A minibinder for an AA1-like domain-containing protein

The target is an AA1-like domain-containing protein from Mycenaceae.

Target sequence: MKPSTSLAALLSLASAVVSSTIPARGISSCKAEDRVLVESHTVTAGGHEFTVSTKACSADVLTAVGVNKRQVFNSCAAGETTFFTCVTNQGAGPLMSDCTALSAAIVAADEQPGEPTLFTVSPQFVQEFSLGTCLYAWINQNPVGGATLQCSYSYVTSDLAFNLDNSCIKAGDTGGFTSVSNPQLVPASLEWNFEVLHS

Starting binder sequence: MLELVLEYIDQSGYRPTKDLEKRKEEAEKIKKFYEERGFTVEVEFDEEDGEFELDVYDKDGNLVLELTVKSNGNVKQKIA

Predicted complex (target, then binder):
Amino acid sequence: MKPSTSLAALLSLASAVVSSTIPARGISSCKAEDRVLVESHTVTAGGHEFTVSTKACSADVLTAVGVNKRQVFNSCAAGETTFFTCVTNQGAGPLMSDCTALSAAIVAADEQPGEPTLFTVSPQFVQEFSLGTCLYAWINQNPVGGATLQCSYSYVTSDLAFNLDNSCIKAGDTGGFTSVSNPQLVPASLEWNFEVLHS
Amino acid sequence: MLELVLEYIDQSGYRPTKDLEKRKEEAEKIKKFYEERGFTVEVEFDEEDGEFELDVYDKDGNLVLELTVKSNGNVKQKIA
């Protein structure tokens, strides 16, 4: 039997498959292992210590700093996110106890007088919160040059993390995500994703 | 399967609501979306919890996605 498949034919088929993929979203294009740390600090509140990190989705994003639009949009109004999705292919899942502690610590930190209630994320950047095995990541999915987004700490803990922790992590899933589900909004101002993963 | 899940989310205009008729309408839209793409979708209303439960099967009969349109209007999904 002759070798009937050439390397060029296989590469041709692979190229066609790759070219048909949908535009990248945080889960597929801003993978945790690709993120580049920009700034990190620790916060102590509610008897716990957690890490707050600002990361770029890739090294290429860092070379584009300063070309983004000056628009700032608060993306975390009530009722803007409807779907939350559990996944089983994110490696080891976080321990529920670590996510419970992280969520409680963020709430305690947010309740301190004089503390900011919003965090700000540039296009293709990530705001991460971590404690032990639990990682929360809020990702601005807008391409470089797009809008800067804001979200409140209270929305992250009372809605995003609450739903994913209780529906996905407590059940033993390895991760979960929530995305924007409103196609009638300006796309550049609403392209964000929130993930719960193992740190 | 993840690409299709993201595609539906991106095109959906659904906002969470406790309104039973609007939640039924969303369940029907989800069913139509996957059926148009060659999947089989079974929909059940759980009267005790007031939820619409959807199971999505591929052409080989494998369960590939589970969805629940919850009584508070949120949609829980699990990629099988």

All structures and binding effects described here are computed predictions, and none has been measured.

The first design makes two edits, Y14R and P16H, to the starting binder, which serves as the reference until a design betters it. The predicted hold on the target is far looser. The binder's Tyr14 and Pro16 lie in a loop and both rest against target Thr82. The variant cannot be placed reliably on the target, so its contacts are unknown. The original rings may supply packing and a loop shape that the replacements cannot, but neither edit can be blamed alone.

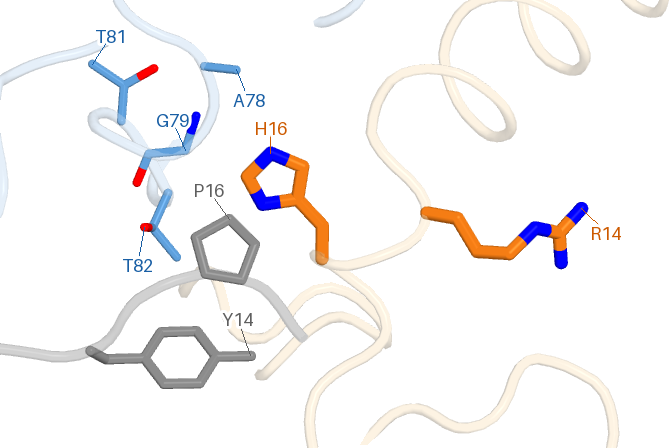
Y14R and P16H laid onto the reference pose near target Thr81 and Thr82, with old side chains in gray, new ones in orange and target residues in blue. Each close-up shows one of several predicted models, with close polar atoms joined by dashes; only those that persist from model to model count as bonds in the text.

With D10Q and I79M, predicted binding holds steady. Asp10, in the binder's first helix, only grazes target Pro183, whereas Gln10 hydrogen-bonds with target Ser181 and Ala188 and lies against Ser189 and Leu190. On the binder's fourth strand, Met79 keeps the isoleucine's contact with target Thr85, reaches Val87 and forms a backbone hydrogen bond with Cys86. Some packing elsewhere on that strand is lost, perhaps offsetting these additions, and the reference stays.

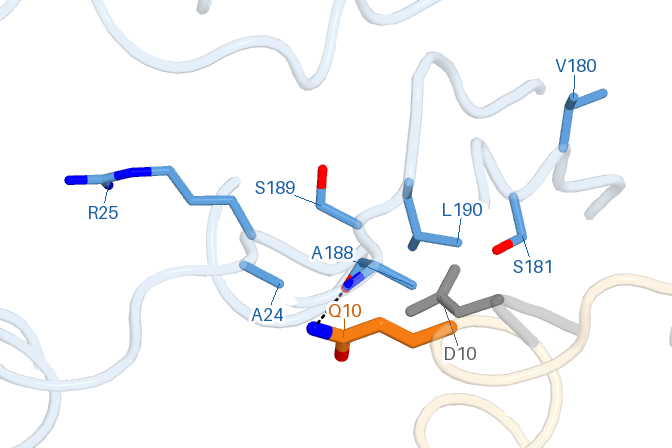
D10Q with target Ser181, Ala188, Ser189 and Leu190.

The S12D variant is predicted to be a far weaker binder than the reference. Ser12 sits in a binder loop against target Phe83, and with aspartate there the complex has no dependable model. A likely reason is the cost of stripping water from a carboxylate beside an aromatic ring.

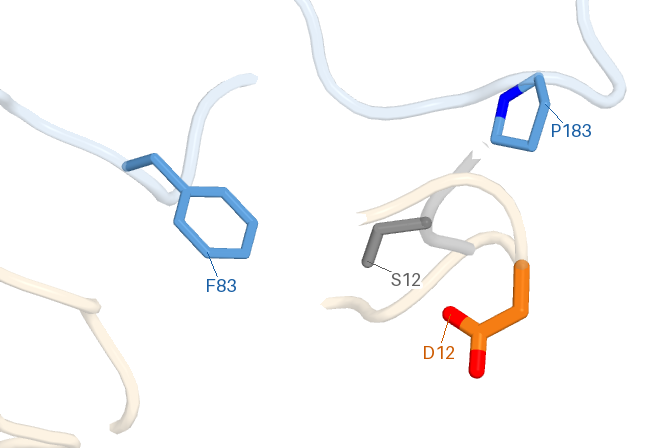
S12D laid onto the reference pose, beside target Phe83 and Pro183.

The next design carries S12L, and its modelled hold on the target is far looser. Leucine might seem a natural partner for target Phe83, yet no trustworthy bound arrangement emerges. Since a charged and a hydrophobic replacement both fare badly, the site probably depends on serine's small size or on the loop shape it allows.

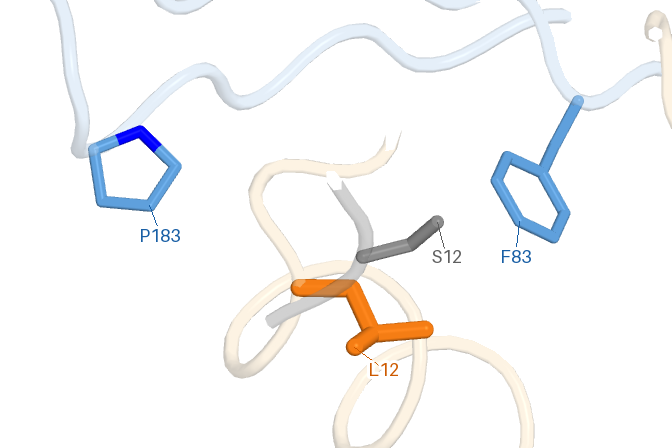
S12L beside target Phe83 and Pro183.

With N74I and Q77T, both on the binder's fourth strand, computed binding weakens. Ile74 touches target Phe84 as the asparagine does. Thr77 preserves the backbone pairing with target Phe84 and Cys86 and still lies against Thr85, but lacks the glutamine's hydrogen bond to that residue. Its shorter reach may explain the decline, although the edits are not tested apart.

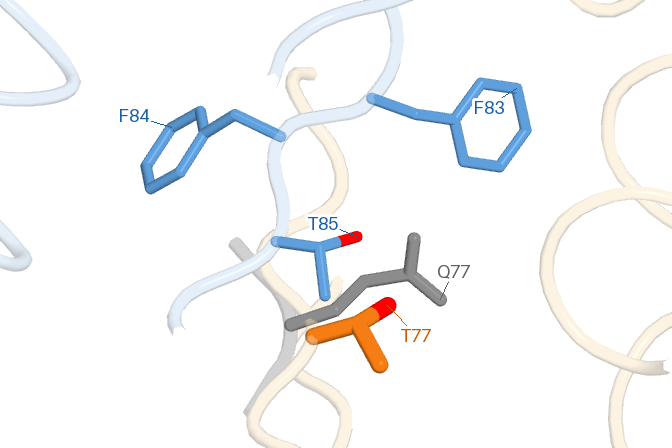
Q77T with target Phe83, Phe84 and Thr85.

The D10F variant is expected to bind about as well as the reference. The binder's Phe10 meets target Ser179 and Ser181 and makes a backbone hydrogen bond to the latter, while binder Lys76 loses touch with target Ser167. Added contact from this helix position brings no evident net benefit, and the edit is not kept.

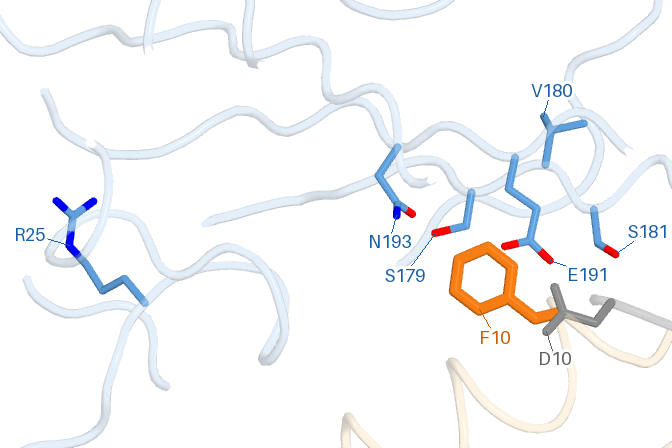
D10F with target Ser179, Val180 and Ser181.

The next design pairs N74R with K76W, and the predicted hold is far tighter. The binder's Arg74 retains the asparagine's packing against target Phe84 and adds a salt bridge to Asp159 and a hydrogen bond to the backbone of Thr81. Binder Trp76 covers target Phe84 and Ser167, as the lysine does, and extends to Asn163. A long cation reaching a carboxylate and a broad ring beside a phenylalanine are both plausible contributors. Both edits are carried into the new reference.

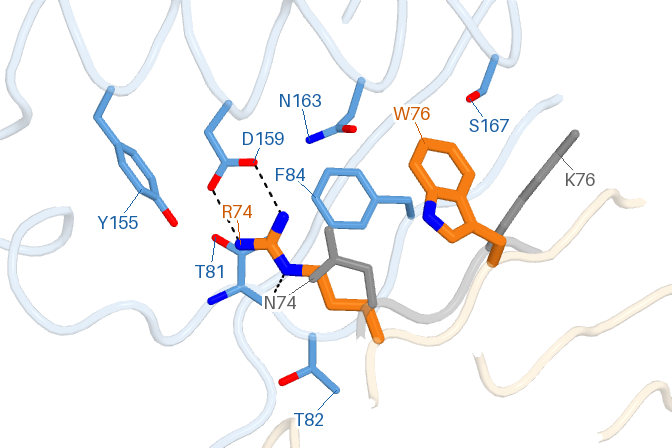
N74R and K76W with target Thr81, Phe84, Asp159, Asn163 and Ser167.

With D10R, predicted binding improves, and this design becomes the reference. Where binder Asp10 has no persistent contact, Arg10 lies along target Ala188, Ser189 and Leu190. Nearby, binder Ile9 gains contact with target Phe177, and binder Ser12 forms a backbone hydrogen bond to target Ser181. The gain may reflect a better seating of this whole end of the helix.

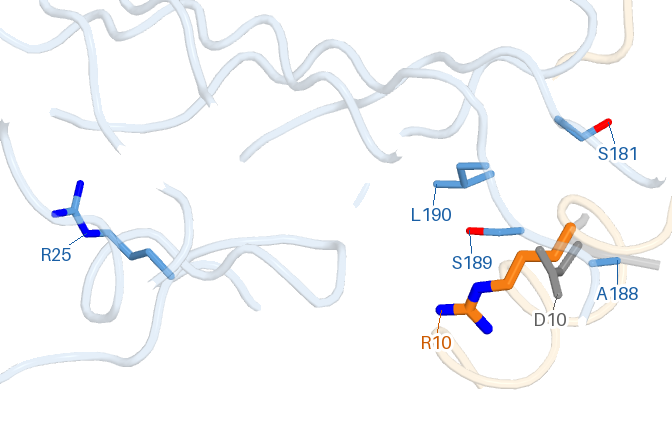
D10R with target Ser181, Ala188, Ser189 and Leu190.

The R10A variant is essentially no different from the reference in computed binding, so Arg10 stays. The binder's Ala10 touches only target Ser189, its neighbor Ile9 trades target Phe177 for Leu190, and binder Ser12 loses its new hydrogen bond. The arginine's charge and reach therefore appear dispensable. Removing the aspartate is not a sufficient explanation for the earlier gain either, because glutamine (alongside I79M) and phenylalanine bring none in the starting binder.

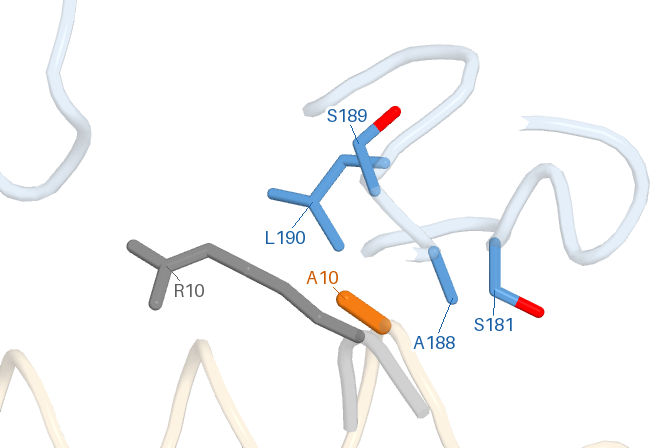
R10A with target Ala188, Ser189 and Leu190.

The next edit is R74H, and the modelled hold becomes far looser. The binder's His74 still contacts target Phe84, but the salt bridge to Asp159 and the hydrogen bonding to Thr81 disappear, as do backbone hydrogen bonds from binder Ser12 and Tyr14. Histidine is shorter than arginine and mostly uncharged at neutral pH. Asparagine, isoleucine and histidine all reach Phe84 from this position, which suggests that arginine's advantage lies in its polar interactions.

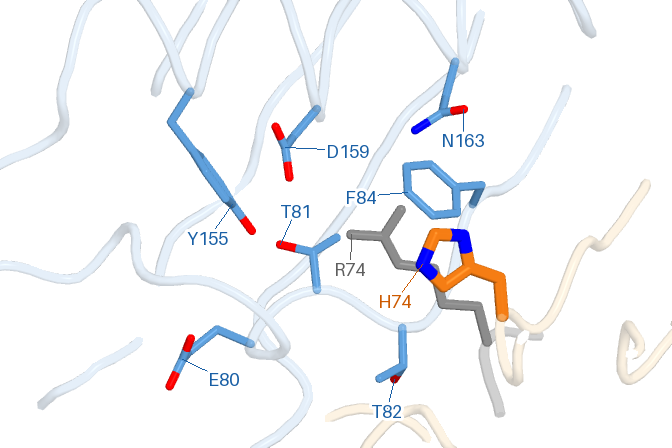
R74H with target Thr81, Phe84 and Asp159.

With W76F, binding is predicted to improve, and the edit joins the reference. The binder's Phe76 meets the same target residues as the tryptophan: Phe84, Asn163 and Ser167. Binder Lys78 gains packing against target Asp173, while binder Arg10 leaves target Ser189 and Leu190. The smaller ring may fit more comfortably, but the contacts alone do not explain the improvement.

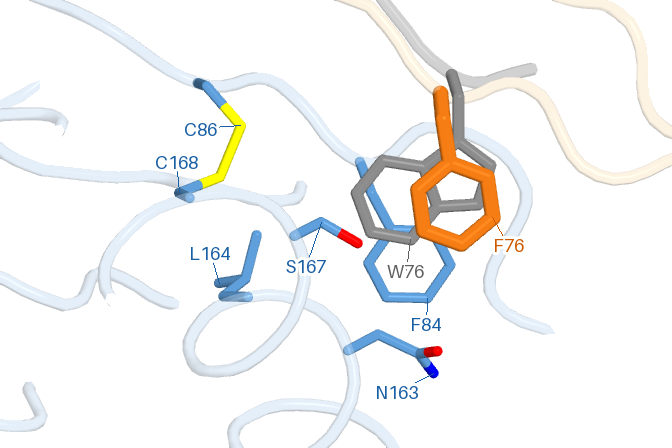
W76F with target Phe84, Asn163 and Ser167.

The variant with Y8F and I9L is predicted to bind much like the reference and is not kept. In the binder's first helix, Phe8 rests against target Phe83 as the tyrosine does. Leu9 also keeps Phe83, while exchanging target Ser179 for Phe177. This face seems to tolerate conservative edits that preserve a ring and an aliphatic side chain.

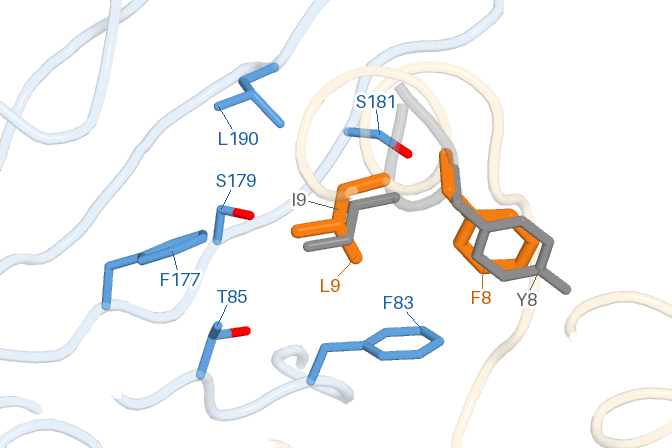
Y8F and I9L with target Phe83, Phe177 and Ser179.

Another design combines Y8F with Q77P, and the expected hold is far looser. The backbone of binder Gln77 pairs with target Phe84 and Cys86, whereas the variant has no reliably modelled position on the target. Proline lacks an amide hydrogen and fits poorly in a paired strand. It is the likelier cause, since Y8F is tolerated alongside I9L.

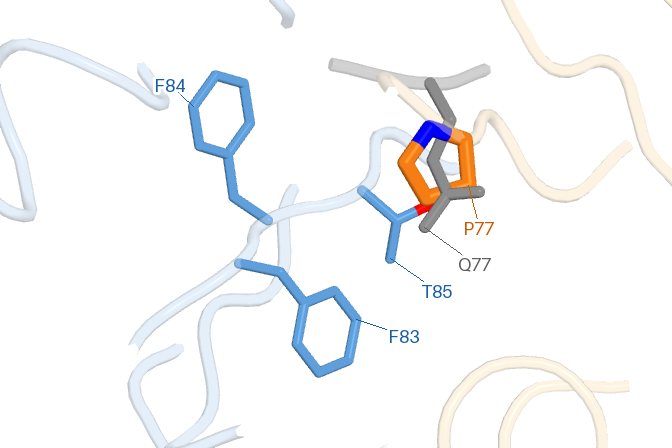
Q77P with target Phe83, Phe84 and Thr85.

With R10A, now in the presence of Phe76, computed binding holds steady. In this reference the binder's Arg10 merely brushes target Ser181, and Ala10 settles against target Ser189 and Leu190. Arginine is retained, though again a long side chain seems unnecessary here.

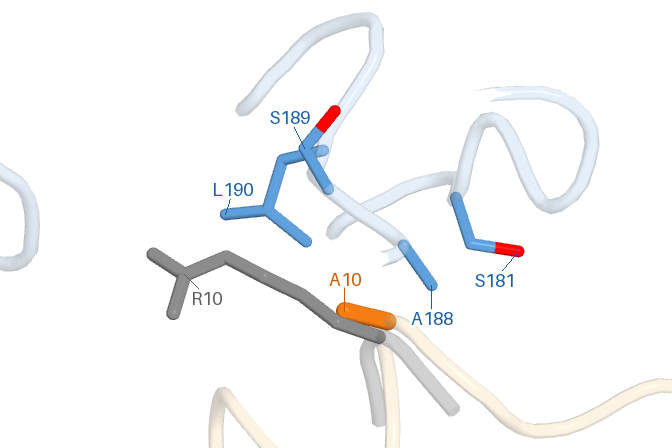
R10A with target Ser181, Ser189 and Leu190.

The K78R variant roughly matches the reference in predicted binding. On the binder's fourth strand, Arg78 keeps the lysine's packing against target Cys86 and Asp173 and its salt bridge to Asp173, and adds a hydrogen bond to the backbone of target Ser167. Either cation appears to satisfy the site, and lysine stays.

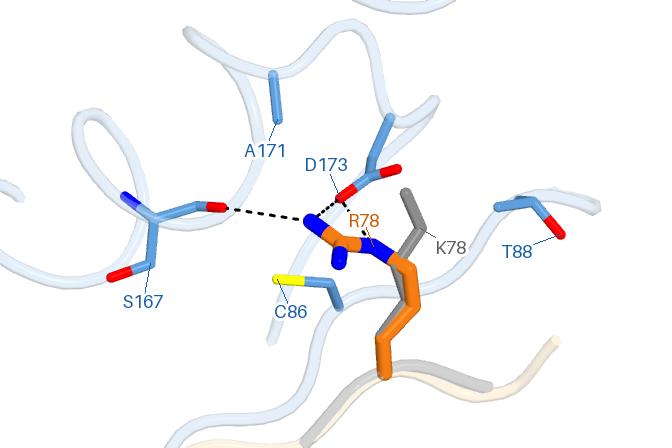
K78R with target Cys86, Ser167 and Asp173.

The next design carries I9T and V75W, and the predicted hold is far looser. Unlike the isoleucine, binder Thr9 misses target Phe83 and touches only Ser179 and Ser181. Binder Trp75 keeps the valine's backbone pairing with target Thr82 and Phe84 and its contact with Phe83. Meanwhile, binder Leu2, Leu6 and Ser12 lose target Ile27, Phe177 and Phe83, respectively. The smaller, polar threonine may anchor the helix poorly, or the bulky tryptophan may push it away; this design cannot distinguish the two.

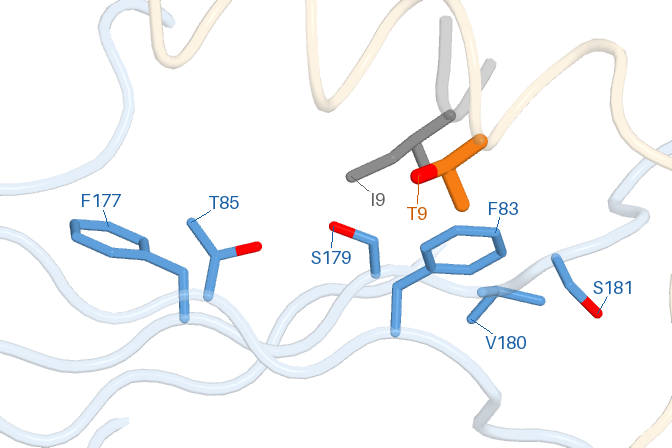
I9T with target Phe83, Phe177, Ser179 and Ser181.

The best design overall is the reference established by W76F. It differs from the start by D10R, N74R and K76F, is predicted to bind far more strongly, and has a confidently modelled interface.

Final binder sequence: MLELVLEYIRQSGYRPTKDLEKRKEEAEKIKKFYEERGFTVEVEFDEEDGEFELDVYDKDGNLVLELTVKSNGRVFQKIA

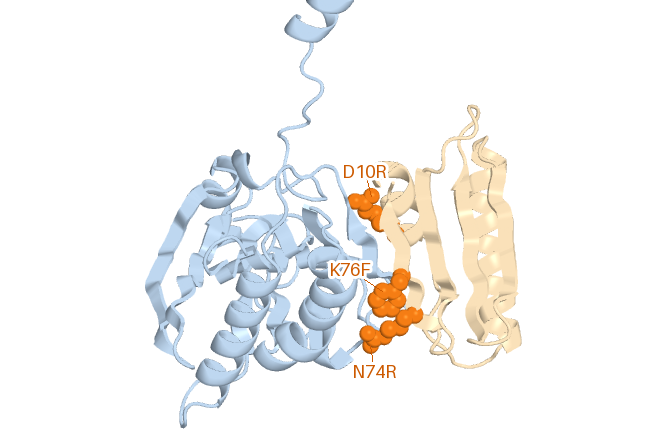
The whole final complex, with the target in pale blue, the binder in pale orange and the side chains from D10R, N74R and K76F as orange spheres.

The predictions favor a binder that pairs a strand with target Thr82 through Cys86, using the backbones of its Val75, Gln77 and Ile79. Along that strand they favor arginine at binder position 74, reaching target Asp159 and Thr81, and an aromatic ring at 76 against target Phe84, with phenylalanine preferred to tryptophan. Glutamine at binder position 77 supplies a hydrogen bond to target Thr85, and either lysine or arginine at 78 pairs with target Asp173.

Beside the strand, the favored designs cover target Ile27, Phe83 and Phe177 with hydrophobic side chains at binder positions 2, 6, 8 and 9, and keep Ser12, Tyr14 and Pro16 in the binder loop. Binder position 10 accepts alanine about as well as arginine. The predictions argue against aspartate or leucine at binder position 12 and histidine at 74. On the less certain evidence of paired edits, they also discourage proline or threonine at 77, replacing the loop's tyrosine and proline together, and combining a polar residue at 9 with a bulky one at 75.